Target: Methyltransferase FkbM domain-containing protein, from the TACK group

Target sequence: MHDAVFYVFDYGDYEPLNVKGKIVIDVGAFVGDSAIYFALRGAKRIIAIEPHPGAFAEMLDNIRLNNLESVIIPINAGLASRPGKICIGNIGVEATSGIYHGPGDCPNAIPAVTLGELMDRFGIGPNDAVLKMDCEGCEHDVILNDYEHVRLFRELILEYHSNANKLLKVLSKDYRCDVRGIKILGIMHCTRK

Starting binder: MADEVIIRGRNGLVITISLENRLIVFRIRSPSGSSSSSRAEELIRRFLRFFARPDSEVEIVVD

Computed backbone of the complex, before any changes:
């Protein structure tokens, strides 16, 4: 373990997100570490979305190990703009990061969920929740093709993995955004005007 | 003041994370013969991105 402290480019990458007393939709929850972080910061409830079955299984264990079953609701699915299935790669290898391949036919298809379905299922009205997206691709699909649901959140934060300007063009209609990073990789924190 | 978080990997890797003021202590237990050190590095790095502050002190203990 060399330079572990010095590899953290931005301490508190998600600290700007106001989670206290809120429902957090945690997209790309991996092994549950971000959801545990939000719980410790006082979130009322975390809906933790992770498509990779290996990472999801670890998330279930970690929720239990930390006694957070009443706070964190895990869902083995990927976020998308439309219902259906999504493909993820390398299910047989240890999960290291979110891998999103988009909708389509493949041997490793996982259910897709939409923001509308999540809001309906959990009784989430406008302004009840904040949105965190770290899903290596679903942010573009959802923001560009399901903006009518994205705009219902007063605050969101995302890690983008492609052209930030395209996302900003859409989000600036309703949000002020703070962007840190380069054109194809960074953190975008947006609050309603 | 002291919070404790337990993160377990599928290979028997266990990381216990103690949070006390500015001190973050990672206690790592891993099965022998696995590449769990690279997995432990990834989990520690992610935890630091969430919880660490510029003035945090970090200690790593391998059991």
């Amino acid at each position: 373990m060399h330079d572990a402290v010095f590899y953290v480019f931005d301490y508190g990458d998600y600290e700007p997100l106001n989670v206290k007393g809120k429902i957090v939709i945690d997209v790309g929850a991996f092994v549950g570490d971000s959801a545990i972080y939000f719980a410790l910061r006082g979130a009322k409830r975390i809906i933790a979305i992770e498509p990779h079955p290996g990472a999801f299984a670890e998330m279930l264990d970690n929720i239990r190990l930390n006694n957070l079953e009443s706070v964190i609701i895990p869902i083995n699915a990927g976020l998308a703009s439309r219902p259906g299935k999504i493909c993820i790669g390398n299910i047989g290898v240890e999960a290291t990061s979110g891998i999103y391949h988009g909708p389509g036919d493949c041997p490793n298809a996982i259910p897709a969920v939409t923001l509308g379905e999540l809001m309906d299922r959990f009784g989430i009205g406008p302004n009840d929740a904040v949105l965190k997206m770290d899903c290596e691709g679903c942010e573009h699909d959802v923001i560009l093709n399901d903006y009518e649901h994205v705009r219902l959140f007063r605050e969101l934060i995302l890690e983008y993995h492609s052209n930030a300007n395209k996302l900003l063009k859409v989000l600036s209609k309703d949000y002020r955004c703070d962007v840190r990073g380069i054109k194809i990789l960074g953190i975008m924190h947006c609050t309603r005007k | 003041m002291a919070d404790e978080v337990i993160i377990r990997g599928r290979n028997g890797l266990v990381i216990t994370i103690s949070l006390e003021n500015r001190l973050i202590v990672f206690r790592i237990r891993s099965p022998s013969g696995s590449s769990s050190s690279s997995r432990a590095e990834e989990l520690i790095r992610r935890f630091l991105r969430f919880f660490a502050r510029p003035d945090s002190e970090v200690e790593i203990v391998v059991d």

All structures and outcomes here were predicted by a model, and none has been tested experimentally.

## Step 1: L48M/F50R

The helix mutations L48M/F50R gave a predicted loss and were dropped. Binder F50 had rested against target Y14, D33, S34 and Y37, whereas arginine kept only Y14 and lay near the like charge of target K132. Position 48 only grazed the target either way, so the arginine was the likelier cause, though it was not tested alone.

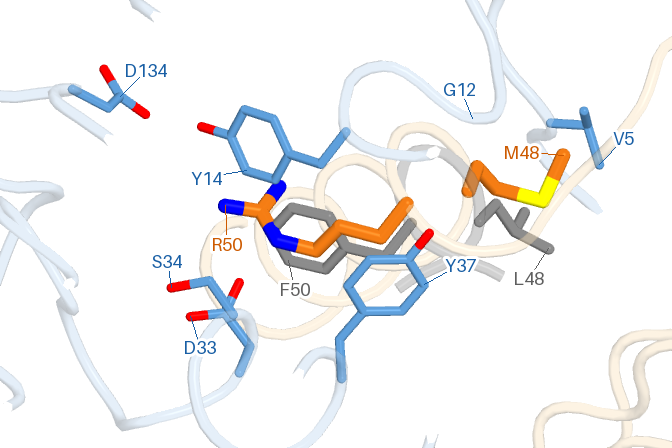
F50R and L48M near target G12, Y14, D33, S34 and Y37, with old side chains gray, new ones orange and target residues blue. Each close-up shows one of several predicted models, with close polar atoms joined by dashes; a bond that most other predictions lack is treated as absent in the text.

## Step 2: V5N

V5N was predicted to diminish binding sharply. In the binder's first strand, V5 had leaned on target I36, and with asparagine the model could not place the binder reliably. A polar amide probably made a poor partner for that hydrophobic side chain.

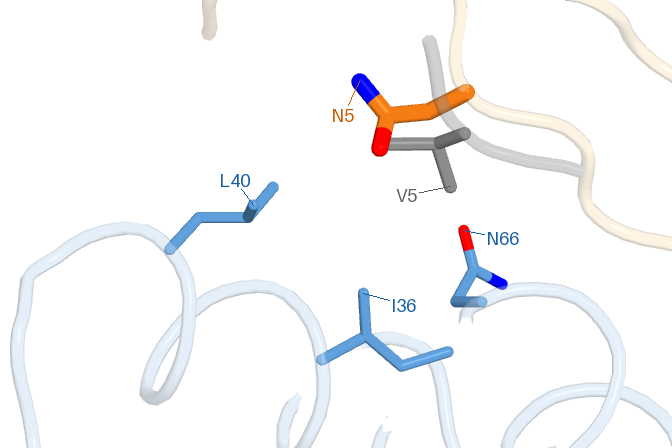
V5N beside target I36, L40 and N66.

## Step 3: R45K/P54F

R45K/P54F was inferior by the score to the running best. Binder position 45 had no lasting contact before or after. In the loop, P54 had only brushed target Y11, while F54 lay against target G12 and D13 and formed a backbone hydrogen bond with G12. However, the binder shifted, and its R49 lost the backbone bonds to those same residues and the salt bridge to D13. That exchange may explain the loss.

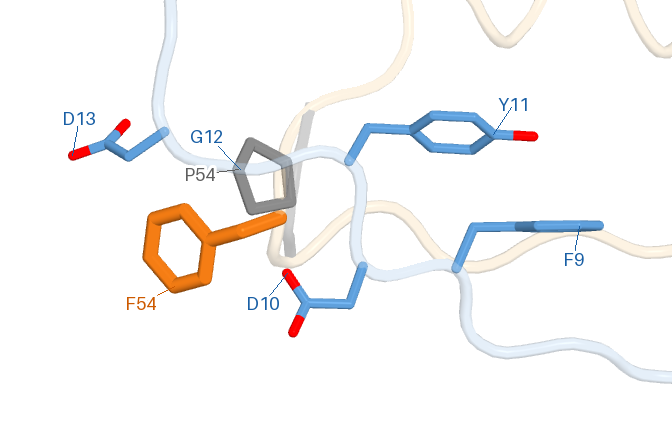
P54F near target Y11, G12 and D13, with the old binder laid onto the new pose.

## Step 4: I44Q/R53T

A large predicted loss followed I44Q/R53T, with no trustworthy placement of the binder. Its helix residue I44 had made no consistent target contact, and loop residue R53 had only skimmed target Y11, so the contacts do not explain the result. I44 may have supported the binder's own fold.

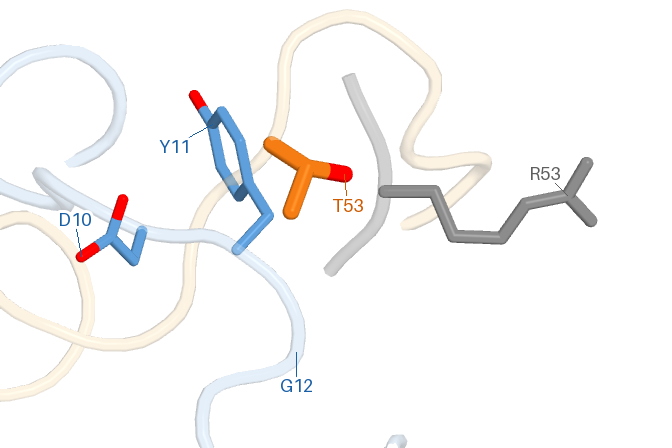
R53T near target D10, Y11 and G12, with the variant laid onto the earlier pose.

## Step 5: I7P

I7P was predicted to be very harmful. Binder I7 had sat against target N62, and the variant's position became uncertain. Proline lacks a backbone NH and fits strands poorly, so it plausibly distorted the stretch where binder I6 and R8 hydrogen-bonded to target N66 and N62.

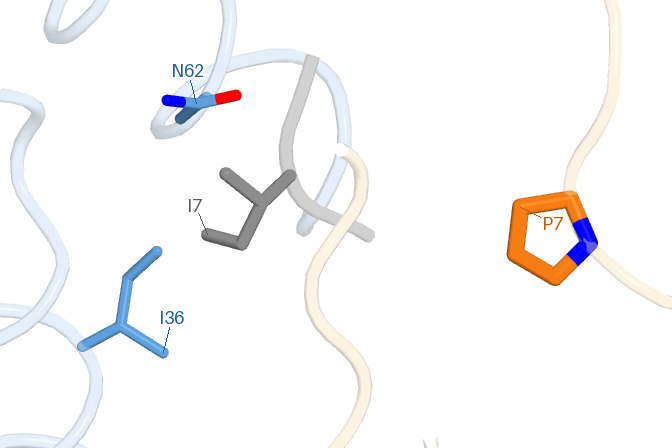
I7P near target I36 and N62, overlaid on the earlier pose.

## Step 6: F50E/I60V

By the score, F50E/I60V was far inferior, and no dependable complex emerged. Glutamate would put a negative charge where binder F50 had met target D33 and the rings of Y14 and Y37. That seems more damaging than shortening binder I60, a fourth-strand residue without stable target contact, but the mutations were not separated.

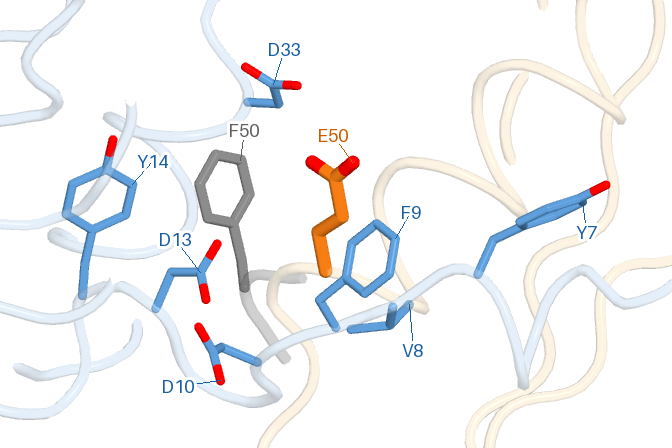
F50E near target D13, Y14 and D33, overlaid on the earlier pose.

## Step 7: F51I/P54I

F51I/P54I was predicted to diminish binding. Binder F51, in the helix, had reached target Y37 and L40, but isoleucine reached only Y37. Binder I54 settled against target G12, the pose moved, and binder R49 lost its bonds to G12 and D13. The resemblance to step 3 suggests that a bulky replacement for P54 can displace R49.

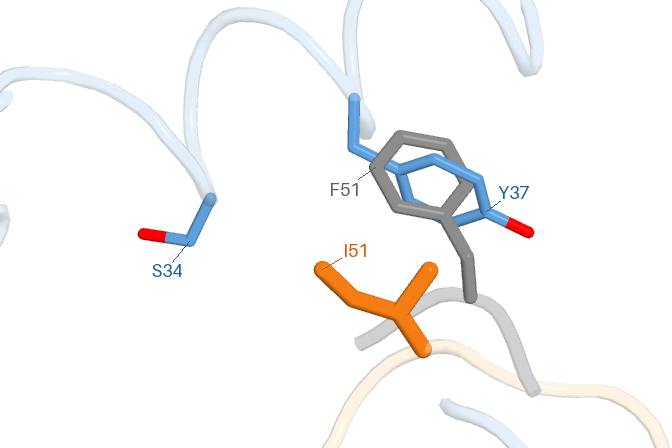
F51I near target S34 and Y37, with the old binder laid onto the new pose.

## Step 8: E4I/R10E

E4I/R10E was predicted to be harmless but offered no gain, so it was not kept. Binder E4 had grazed target N66 and binder R10 had lain against target E58; neither replacement held a contact. The binder shifted, giving up contacts from V5, I6 and I7, while its I24, V25 and F26 engaged target L40, N66 and D33. The new arrangement apparently compensated.

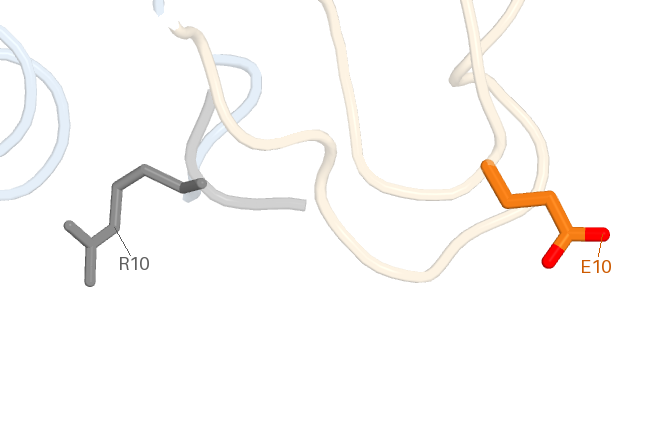
R10E, with the old binder laid onto the new pose and no target residue close enough to draw.

## Step 9: F50G

F50G produced a predicted loss. Removing the binder's ring erased its packing with target Y14, D33, S34 and Y37, and the pose changed. A backbone hydrogen bond from glycine to Y37 seemingly could not replace a side chain filling that site.

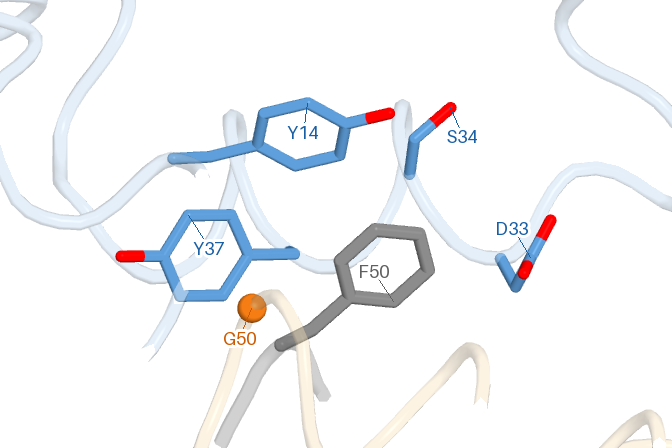
F50G among target Y14, D33, S34 and Y37.

## Step 10: A52V

The loop mutation A52V was inferior by the score. Valine retained the contact with target Y11 and added a backbone hydrogen bond to target G12, while binder R46 gained a salt bridge to target D134. These added contacts leave the loss unexplained.

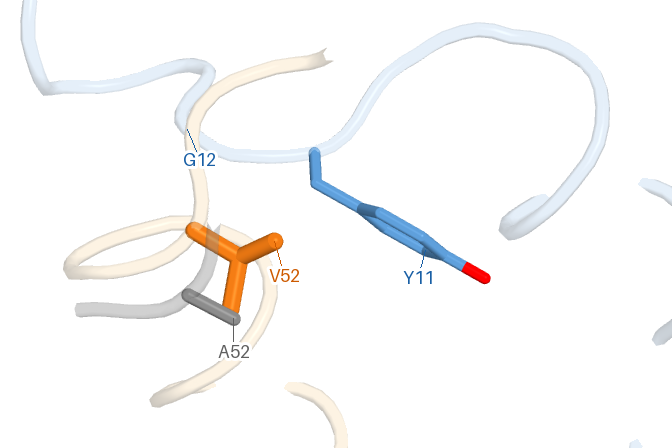
A52V beside target Y11 and G12.

## Step 11: F50L

F50L was predicted to boost binding and replaced the starting design as the running best. Leucine touched the same target residues as phenylalanine: Y14, D33, S34 and Y37. Elsewhere, binder R49 came to rest on target D13, and binder V58 on target F9. Together with the arginine, glutamate and glycine variants, this suggests that the site prefers a nonpolar filling, with leucine fitting more comfortably than a rigid ring.

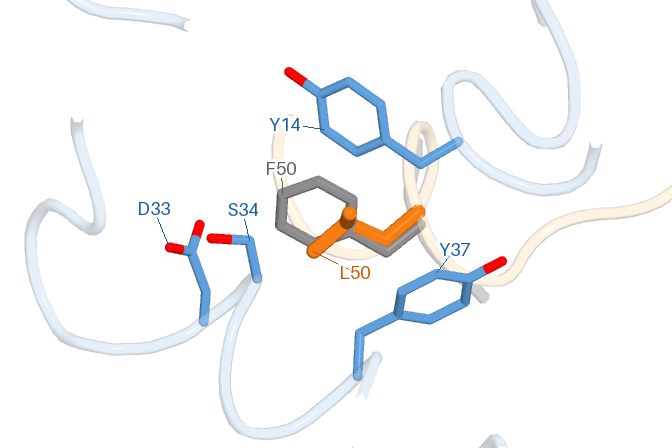
F50L among target Y14, D33, S34 and Y37.

## Step 12: R49Y

Added to the F50L design, R49Y brought a large predicted loss. Tyrosine preserved the backbone hydrogen bonds to target G12 and D13, but lost the packing on D13 and the salt bridges to D13 and E159. Binder V58 also left target F9. The acidic patch appears to need a positive partner from the helix.

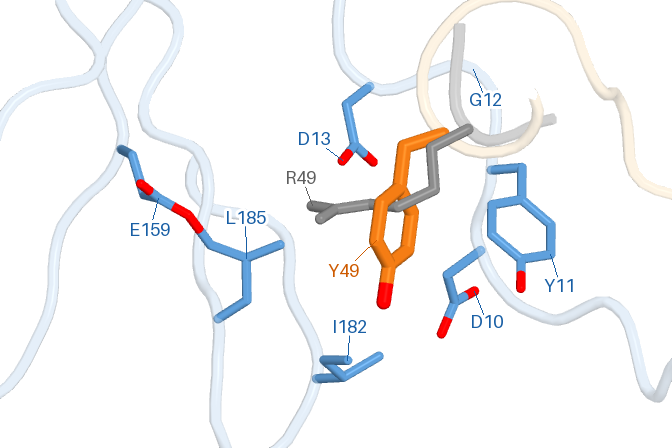
R49Y near target G12, D13 and E159.

## Step 13: F51N/A52L

F51N/A52L was predicted to be severely harmful, leaving the binding mode unresolved. Binder F51 had covered target Y37 and L40, while A52 had nestled against target F9 and Y11 and bonded to the G12 backbone. Lost hydrophobic surface at 51, crowding at 52, or both could be responsible.

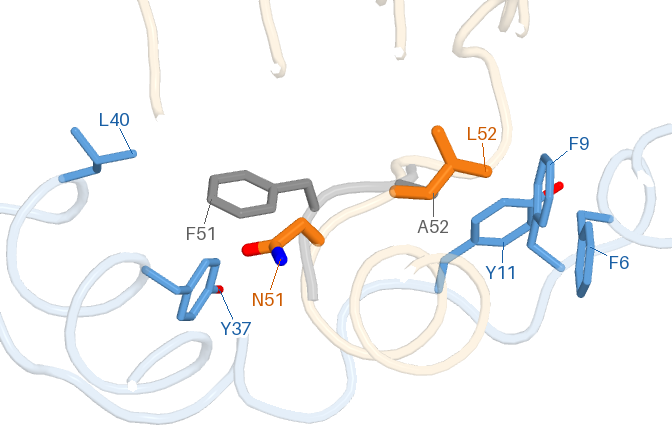
F51N and A52L near target F9, Y11, Y37 and L40, overlaid on the earlier pose.

## Step 14: E41A

E41A was about level with the running best by the score and was not adopted. Neither side chain at this helix position held on to the target. The contact between binder V58 and target F9 disappeared, suggesting that it mattered little.

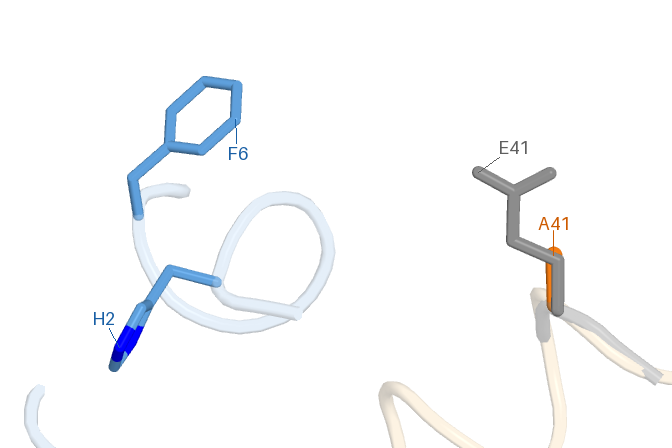
E41A with target H2 and F6.

## Step 15: R8K/R49K

R8K/R49K resulted in a predicted loss. Binder K8 kept the backbone bond to target N62 and the packing on L65, and binder K49 kept the interactions with target G12, D13 and E159. The contacts therefore offer no clear explanation. Arginine's broader charged group may fit better at one or both positions.

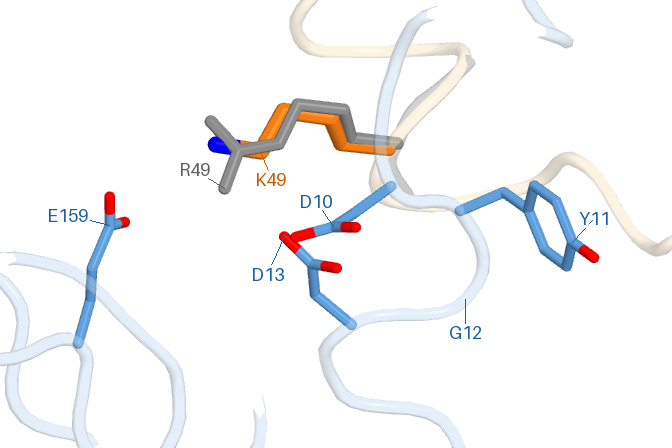
R49K near target G12, D13 and E159.

## Step 16: I6Y

I6Y was predicted to be harmful. The first-strand tyrosine maintained the backbone bond to target N66 and added packing against L65 and N66, while binder R10 gained contacts with target A57 and D61. As in step 10, extra contacts accompanied a loss that they do not explain.

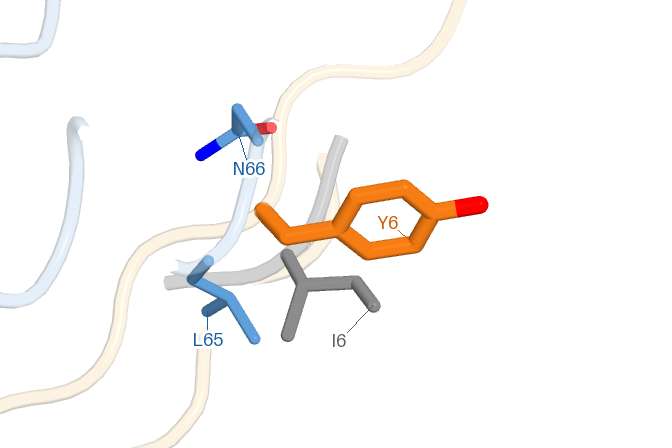
I6Y beside target L65 and N66.

## Step 17: D3Q/R45E

D3Q/R45E yielded a predicted gain and became the running best. Binder D3 had made no persistent contact, whereas the longer, neutral glutamine reached from the first strand to target L40. Helix position 45 still had no firm partner, and binder V58 left target F9. The L40 contact is a plausible contributor, but neither mutation was tried alone.

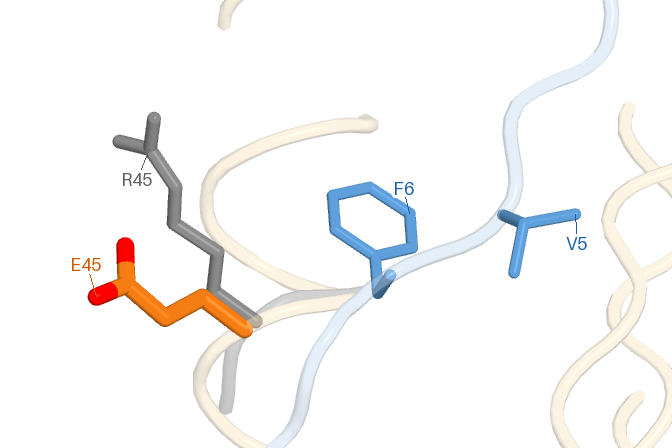
R45E with target V5 and F6.

## The final design and what the predictions favor

The best design was D3Q/R45E/F50L, far superior to the start by the score, with a confidently predicted interface.

Final binder: MAQEVIIRGRNGLVITISLENRLIVFRIRSPSGSSSSSRAEELIERFLRLFARPDSEVEIVVD

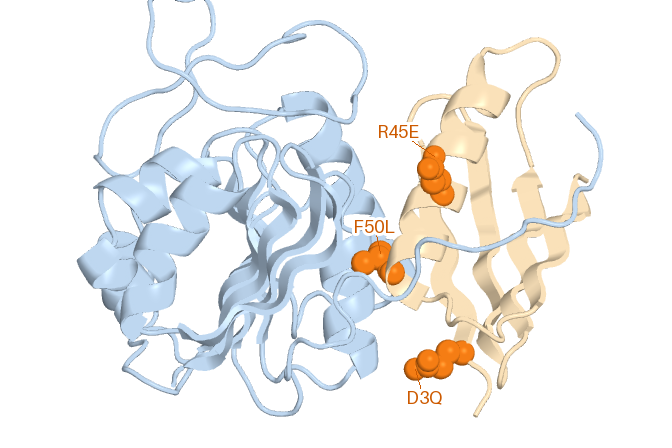
The final complex, with the target pale blue, the binder pale orange and side chains that differ from the start as orange spheres.

The predictions favored an interface centered on the end of the binder's helix. Position 49 did best as arginine, facing target D13 and E159. Position 50 preferred leucine among target Y14, D33, S34 and Y37. Phenylalanine at 51 spanned target Y37 and L40, although its replacements came only in pairs, and a small alanine at 52 suited target Y11 and G12. Binder R39 and R46 formed salt bridges to target E58 and D33, respectively, but were never varied.

The binder's first strand supplied the other main surface. Here the predictions favored a hydrophobic V5 against target I36 and an undistorted backbone at positions 6 to 8 along target N62 and N66, with Q3 reaching target L40.

They argued against glycine or a charge at binder position 50, tyrosine at 49, asparagine at 5, proline at 7, tyrosine at 6, and added bulk at 52 or, less certainly, 54. New contacts alone were a poor guide to predicted binding, and both variants that traded away the backbone bonds of R49 came out behind.